# Side-chain preferences of a nanobody against a STAS domain-containing protein

The target is a STAS domain-containing protein from Mycobacteriaceae, possibly represented here by a single domain. Its site combines helical surfaces, bearing aromatic, acidic and polar side chains, with neighbouring strand and loop residues.

Target sequence: MYGNPSFDCAGAQIHAVCRQLATVVTVDGTIDDTNIERVSALARRFVLTEKPFVLDLSGVTSAAGQLISMLYDVDESCFHADVEWSVIASDAVARVLRASGVSFPVAESVPEALHQFADNIDQRRRLLPLLTKKTA

Starting binder, a 119-residue nanobody: EVQLVESGGGLVQAGGSLRLSCAASGFTVSLFYMGWYRQAPGKQRVVVASIHPSGTTYYPDSVKGRFTISRDNAKNTVYLQMNSLKPEDTAVYYCAKRTYEGINRYLHWGQGTQVTVSS

Predicted structure:
């Protein structure tokens, strides 16, 4: 992706930063029925092969239950790209996640997610002779 | 308590068909990534089908076109339709649910059902 793009999606601001360890997409503002398809589509454009993905929703002040479908779409994109991902939740997002009863890779913060991705890379290096074993 | 109970395995001749069922309790199957895995004796468990909550499916080349994963949300059950079975499909078949603890992925397994394909 060229530069650090920023987008306005009817009540949400989205920007992406390509970091050394991961691509970080940040969404600020509101996610609801009117913008969720655009927010989802824009965020998923930054899922890249060979690079972990962080969806930073810590600045989301209001979220509808439809957020869950966006998280599934991100998870599917990351699954097809064979990359790990994590989501950072605001209080509003956390309430939606708790009410849903579903499970996503939630991290406390962007630094924590990046730290964990670095640890996973180190573990893979130690297990390289055993990479013929794949589990989901 | 999360439980996955597989059924429908058995002995079948090559070229035949079987339909496996995975009855789930303690969670709603449509909200989770679900998969079928198999383990032949002395081998590791490998995925043969998966279904994402969106409905998107995945199959490795070894079974693509022969196996179909589906779900019946009213019965909270995941199925594996296996057609054109070959002796190399002989294995214990496991249903699995993906979950997370923090950012770490885990699989919750059923007990498995034996499929034996004779020549």
């Amino acid at each position: 992706m060229y530069g650090n793009p920023s987008f306005d999606c009817a009540g949400a601001q989205i920007h992406a930063v390509c970091r050394q360890l991961a691509t970080v997409v940040t969404v600020d503002g509101t996610i609801d029925d009117t913008n969720i398809e655009r927010v989802s589509a824009l965020a998923r454009r930054f899922v890249l092969t060979e690079k972990p993905f962080v969806l930073d929703l810590s600045g989301v002040t209001s979220a509808a239950g439809q957020l869950i479908s966006m998280l599934y779409d991100v998870d599917e994109s990351c699954f097809h790209a064979d990359v790990e991902w994590s989501v950072i939740a605001s209080d509003a997002v956390a309430r939606v996640l708790r009410a849903s009863g579903v499970s996503f890779p939630v991290a406390e913060s962007v630094p924590e997610a990046l730290h964990q991705f670095a640890d996973n890379i180190d573990q893979r290096r130690r297990l390289l002779p055993l990479l013929t074993k794949k589990t989901a | 308590e999360v439980q996955l109970v597989e059924s429908g395995g058995g002995l079948v001749q090559a070229g035949g068909s079987l339909r496996l069922s995975c009855a789930a309790s303690g969670f709603t199957v449509s909200l989770f990534y679900m998969g079928w895995y198999r383990q032949a004796p002395g081998k590791q468990r490998v995925v043969v089908a998966s279904i994402h909550p969106s409905g998107t499916t995945y199959y490795p080349d070894s079974v693509k076109g022969r196996f179909t994963i589906s779900r019946d949300n009213a019965k909270n059950t995941v199925y594996l339709q296996m057609n054109s079975l070959k002796p190399e499909d002989t294995a214990v078949y496991y249903c699995a649910k993906r979950t997370y603890e923090g950012i770490n992925r885990y699989l919750h397994w059923g007990q498995g059902t034996q499929v034996t394909v004779s020549s």

All structures and binding outcomes described here are computed, and none has been measured. Numbering is sequential along each chain, without an antibody scheme, and every swap is in the binder.

## 1. H52Y

His52, in CDR2, lies against the target's Tyr72 and Glu76 and hydrogen-bonds to the Tyr72 backbone. With tyrosine, predicted binding is reduced. No reliable pose emerges, so crowding by the longer side chain is only a possibility.

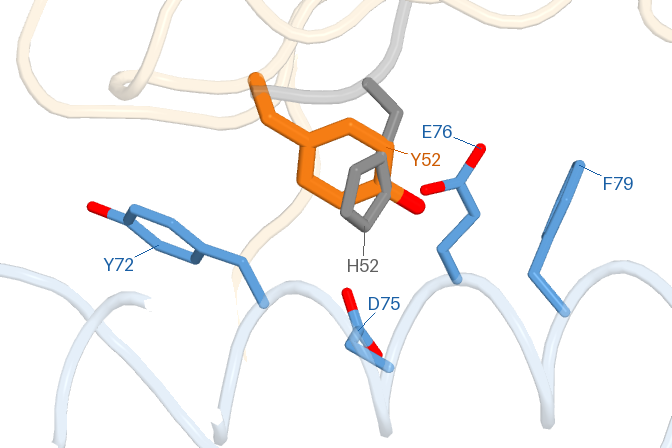
H52Y beside target Tyr72, Asp75, Glu76 and Phe79, with the old side chain gray, the new orange and target residues blue. Here and below, any dashes link polar atoms that lie close in one sampled model; only those that persist from model to model count as bonds in the text.

## 2. P53S and Y58W

In CDR2, Pro53 rests on the target's Tyr72, while Tyr58 has no consistent partner. Computed binding goes down. The complex is too uncertain to interpret, and neither swap can be singled out.

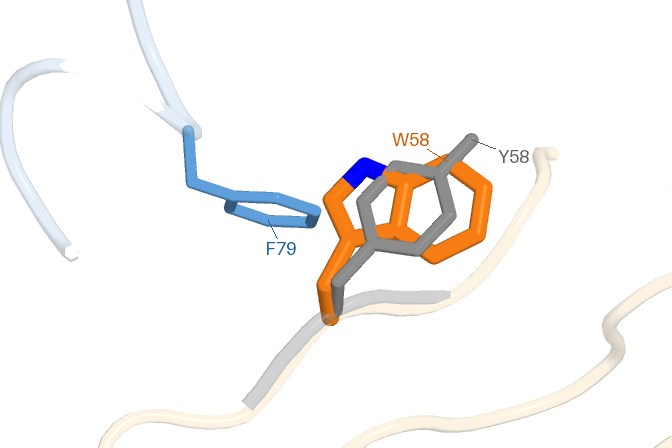
Y58W near target Phe79, with the variant superimposed on the earlier pose.

## 3. Y33V

Tyr33, in CDR1 of the starting design, contacts the target's Phe79. Valine improves predicted binding, making this the best design so far.

Val33 only grazes the target's Glu76, but the binder shifts: its Tyr37 and Val47 reach Phe79, and its His52 hydrogen-bonds to Glu76, while its Leu31 and Phe32 lose contacts. Removing the ring may let the surfaces settle together more favorably.

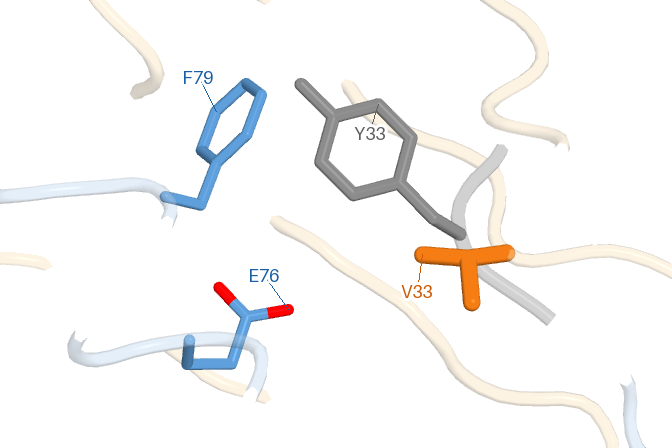
Y33V with target Glu76 and Phe79.

## 4. V33H

Histidine replaces Val33, which just brushes the target's Glu76. This variant is expected to be a weaker binder, so valine stays. His33 hydrogen-bonds to Glu76, but the binder's Tyr58 leaves target Asp73 and Glu76 for His80. As with tyrosine, a ring may be too bulky here.

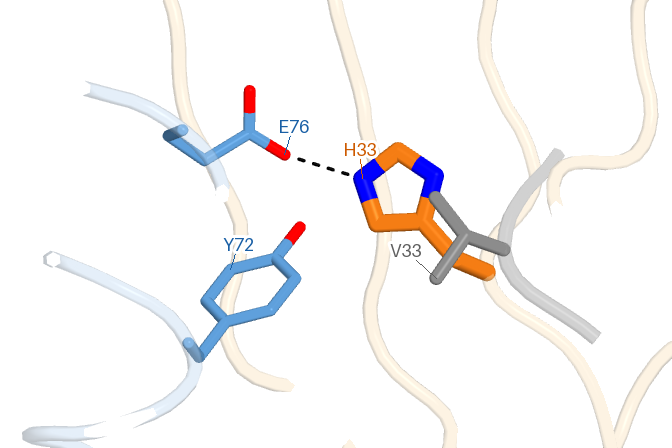
V33H beside target Tyr72 and Glu76.

## 5. Y58L and R105G

Tyr58 hydrogen-bonds to the target's Asp73 and touches Glu76; Arg105, in CDR3, lies on the target's Phe79 and hydrogen-bonds to its Val83 backbone. Computed binding goes down sharply, leaving no dependable pose. Both replacements remove hydrogen-bonding groups, and glycine may loosen the loop, but their effects cannot be separated.

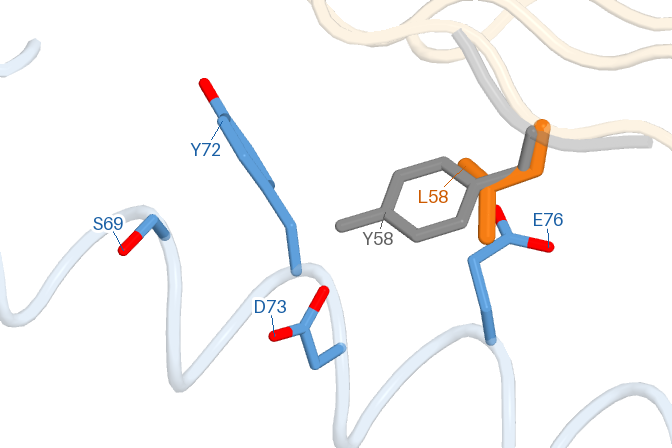
Y58L near target Ser69, Tyr72, Asp73 and Glu76, superimposed on the earlier pose.

## 6. H52F and Y58D

Both old residues contact the target's Glu76, with His52 also touching its Tyr72 and Tyr58 bonding to its Asp73. Predicted binding is essentially unchanged, and the pair is not kept.

In a shifted pose, Phe52 meets target Glu76 and Phe79, while Asp58 skims Phe79 and His80. The binder's Leu31 and Ser54 gain contacts as its Tyr37, Val47 and Arg98 lose some, perhaps balancing out.

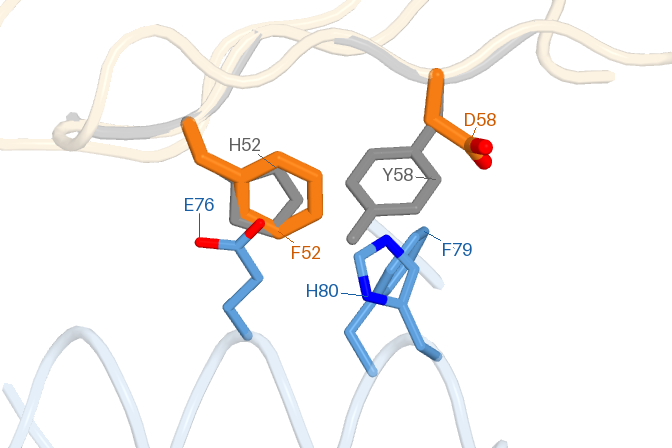
H52F and Y58D with target Glu76, Phe79 and His80, the old binder overlaid on the new pose.

## 7. H52F and R98Y

His52 touches target Tyr72 and hydrogen-bonds to Glu76; Arg98, in CDR3, forms salt bridges with target Asp75 and Glu76 and leans on Phe79. Predicted binding is greatly improved, and both swaps join Y33V in the best design so far.

The pose moves, placing Phe52 against target Glu76, Phe79 and His80, and Tyr98 against Phe79. The binder's Ser54 hydrogen-bonds to Glu76 and its Leu31 regains target Tyr72 and Val102, while its Tyr37, Val47 and Tyr58 lose contacts. Aromatic packing around Phe79 plausibly outweighs the lost salt bridges, although neither swap is tested alone.

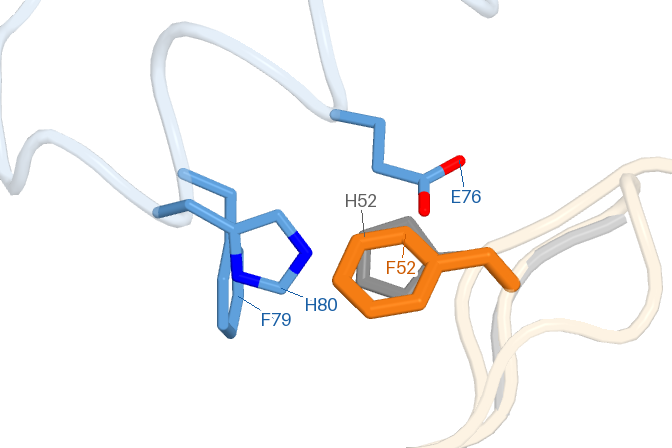
H52F with target Glu76, Phe79 and His80, the old binder overlaid on the new pose.

## 8. N104P and Y106R

In CDR3, Asn104 hydrogen-bonds to the target's Asn120, while Tyr106 makes no lasting contact. The variant is expected to be a much weaker binder. Pro104 touches Asn120 without that bond, and Arg106 finds no partner. The binder shifts, its Thr56, Thr99 and Tyr100 losing hydrogen bonds, possibly because proline constrains the loop backbone.

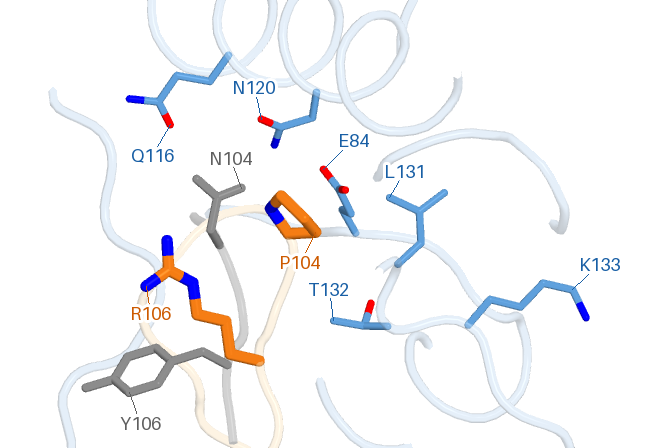
N104P and Y106R with target Glu84, Gln116, Asn120 and Leu131.

## 9. F52Y

Phe52 sits against target Glu76, Phe79 and His80. Adding a hydroxyl greatly reduces predicted binding. Tyr52 exchanges Phe79 and His80 for target Tyr72 and Asp75, hydrogen-bonding to the latter, and the binder's Leu31, Ser54 and Tyr98 lose contacts. Accommodating the hydroxyl seems to break up the aromatic cluster.

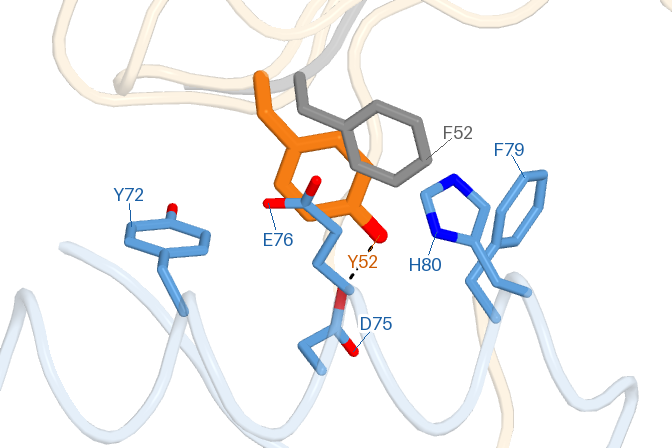
F52Y among target Tyr72, Asp75, Glu76, Phe79 and His80.

## 10. S54N

Ser54, in CDR2, hydrogen-bonds to the target's Glu76. With asparagine, computed binding goes down. The bond survives, but the binder's Thr56 no longer packs against Glu76, suggesting that the larger amide disturbs a close fit.

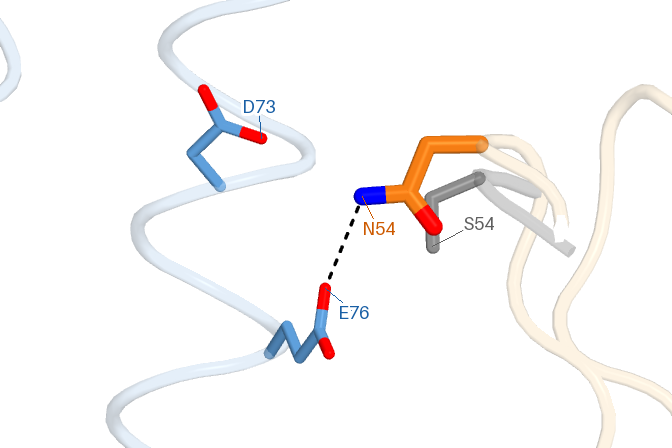
S54N beside target Asp73 and Glu76.

## 11. Y106R

Tyr106, which lacks a stable target partner, now changes alone. Predicted binding is about the same, and tyrosine stays. Arginine is equally unengaged, pointing to N104P as the likely main cause of the loss in variant 8.

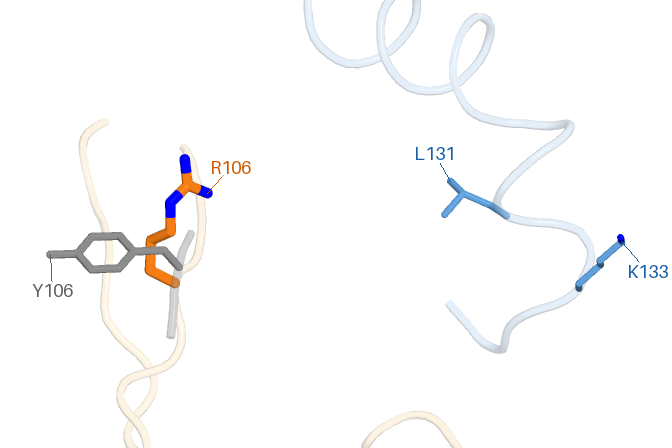
Y106R near target Leu131 and Lys133.

## 12. P53W

Pro53 rests against the target's Tyr72. Tryptophan is expected to give a weaker binder. It touches the same residue, so the contacts offer no explanation; proline may help shape CDR2.

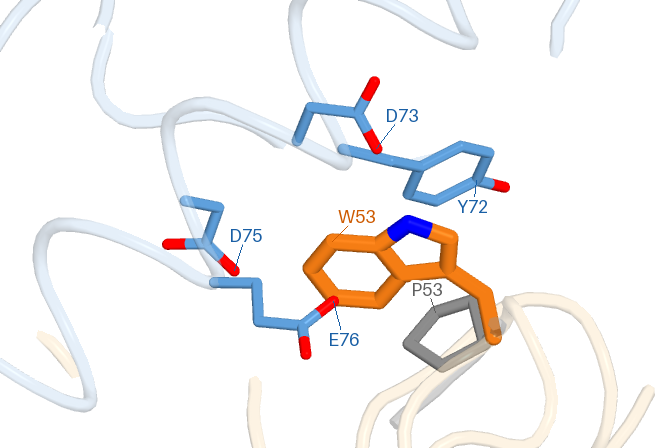
P53W with target Tyr72, Asp73, Asp75 and Glu76.

## 13. I103W

Ile103, in CDR3, packs against Gln116 and Phe117 on a target helix. Computed binding drops steeply with tryptophan. The ring keeps Gln116 and reaches target Ala107, Glu112 and Ala113, but loses Phe117. The pose shifts and the binder's Asn104 loses its bond to target Asn120, suggesting that excess bulk displaces the loop.

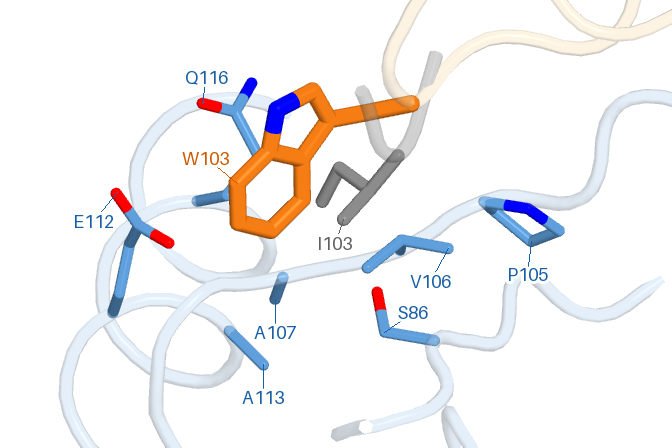
I103W among target Ala107, Glu112, Ala113 and Gln116.

## 14. F52N

Asparagine replaces the Phe52 ring that contacts target Glu76, Phe79 and His80. Predicted binding is greatly reduced. No trustworthy pose results, but a small polar amide is probably a poor substitute for a broad nonpolar face.

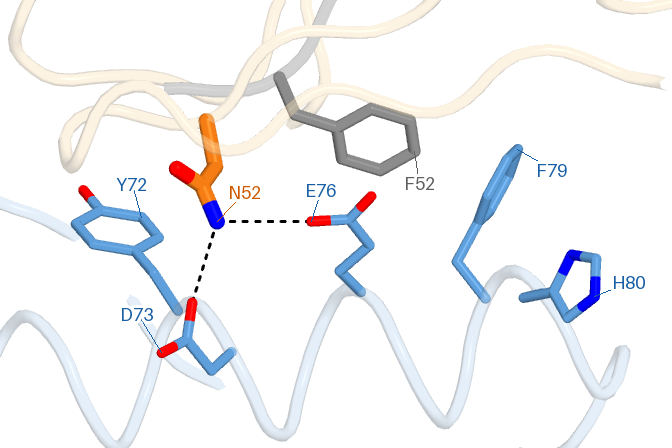
F52N near target Tyr72, Glu76, Phe79 and His80.

## 15. I103S

Serine replaces Ile103, the partner of target Gln116 and Phe117. Computed binding goes down. Ser103 hydrogen-bonds to the target's Ser86 instead, which apparently does not repay the lost packing.

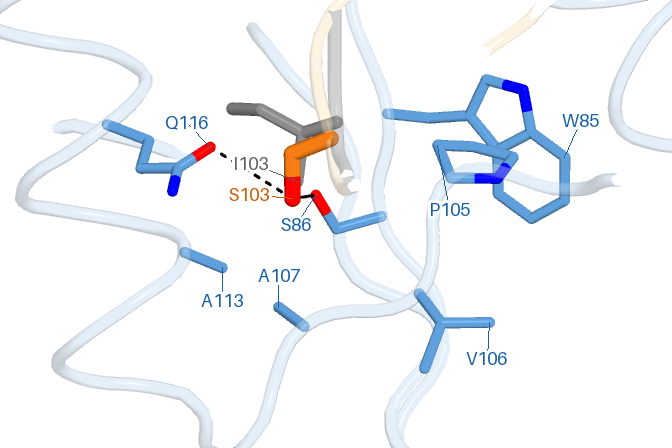
I103S with target Trp85, Ser86, Pro105 and Gln116.

## 16. Y106F

Tyr106, still without a regular target contact, loses its hydroxyl. Predicted binding is effectively unchanged, and the swap is not retained. Phenylalanine also finds no partner, consistent with a position that contributes little.

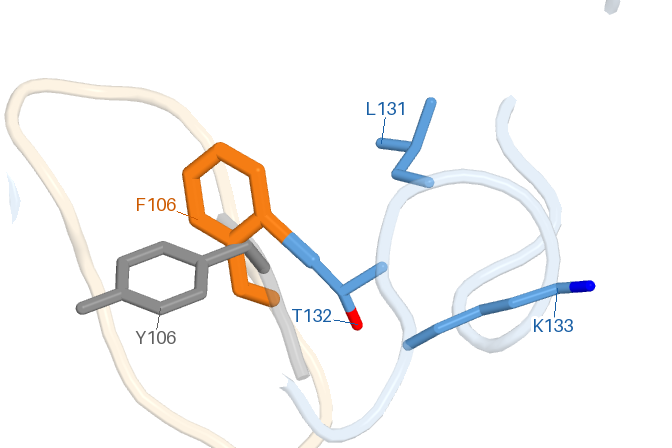
Y106F near target Leu131, Thr132 and Lys133.

## 17. I103N and L107W

Ile103 contacts target Gln116 and Phe117, whereas Leu107, also in CDR3, has no persistent partner. This variant is expected to be a far weaker binder.

Asn103 keeps only Gln116, and Trp107 reaches the target's Phe79. As the binder moves, its Arg105 gains a salt bridge with target Asp82, but its Thr56 and Tyr100 lose hydrogen bonds. Poorer packing at binder position 103 may contribute, though either swap could drive the shift.

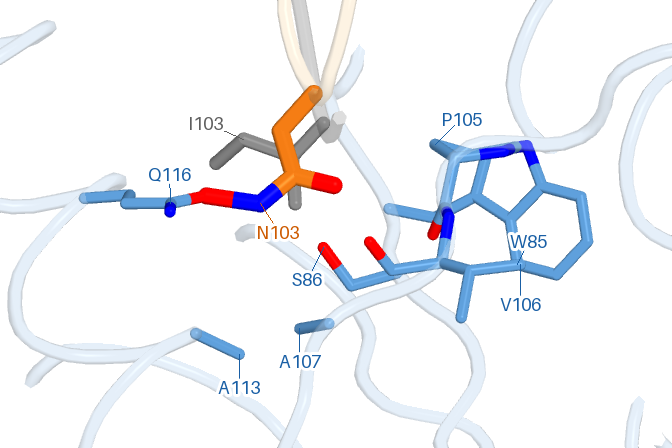
I103N with target Trp85, Ser86, Ala113 and Gln116.

## What this target wants from a binder

The best design overall is variant 7, carrying Y33V, H52F and R98Y. Its predicted binding is greatly improved over the start, and its interface is modelled with moderate confidence.

Final sequence: EVQLVESGGGLVQAGGSLRLSCAASGFTVSLFVMGWYRQAPGKQRVVVASIFPSGTTYYPDSVKGRFTISRDNAKNTVYLQMNSLKPEDTAVYYCAKYTYEGINRYLHWGQGTQVTVSS

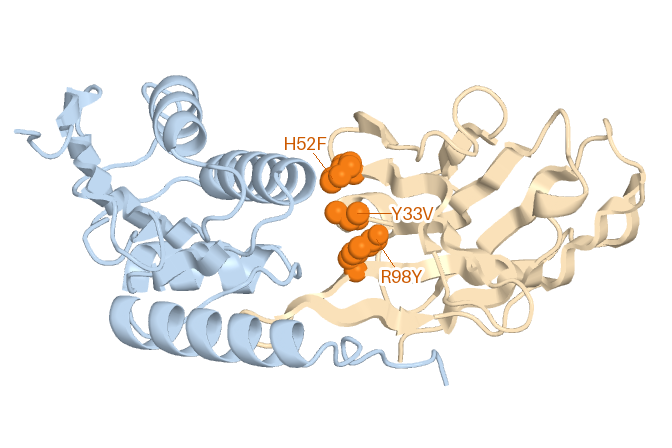
The final complex, target pale blue and binder pale orange, with the side chains changed by Y33V, H52F and R98Y as orange spheres.

The predictions favor aromatic packing around the target's Phe79, supplied by binder Phe52 together with Tyr98, and a compact valine at binder position 33. In CDR2, they favor proline at 53 against target Tyr72 and a small hydrogen-bonding serine at 54 facing target Glu76. In CDR3, they favor a medium-sized hydrophobic isoleucine at 103 against target Gln116 and Phe117, and probably asparagine at 104 bonding to target Asn120. Binder position 106 tolerates both replacements tried.

The binder's Leu31, Phe32, Thr56, Thr99 and Tyr100 complete the modelled interface, largely along the target loop from Val102 to Pro105, but their alternatives are untested.

The predictions disfavor rings at binder position 33, tyrosine or asparagine at 52, tryptophan at 53, asparagine at 54, and very bulky or small polar residues at 103. A new hydrogen bond is not enough in itself: several variants gain one while giving up existing packing, and their computed binding goes down.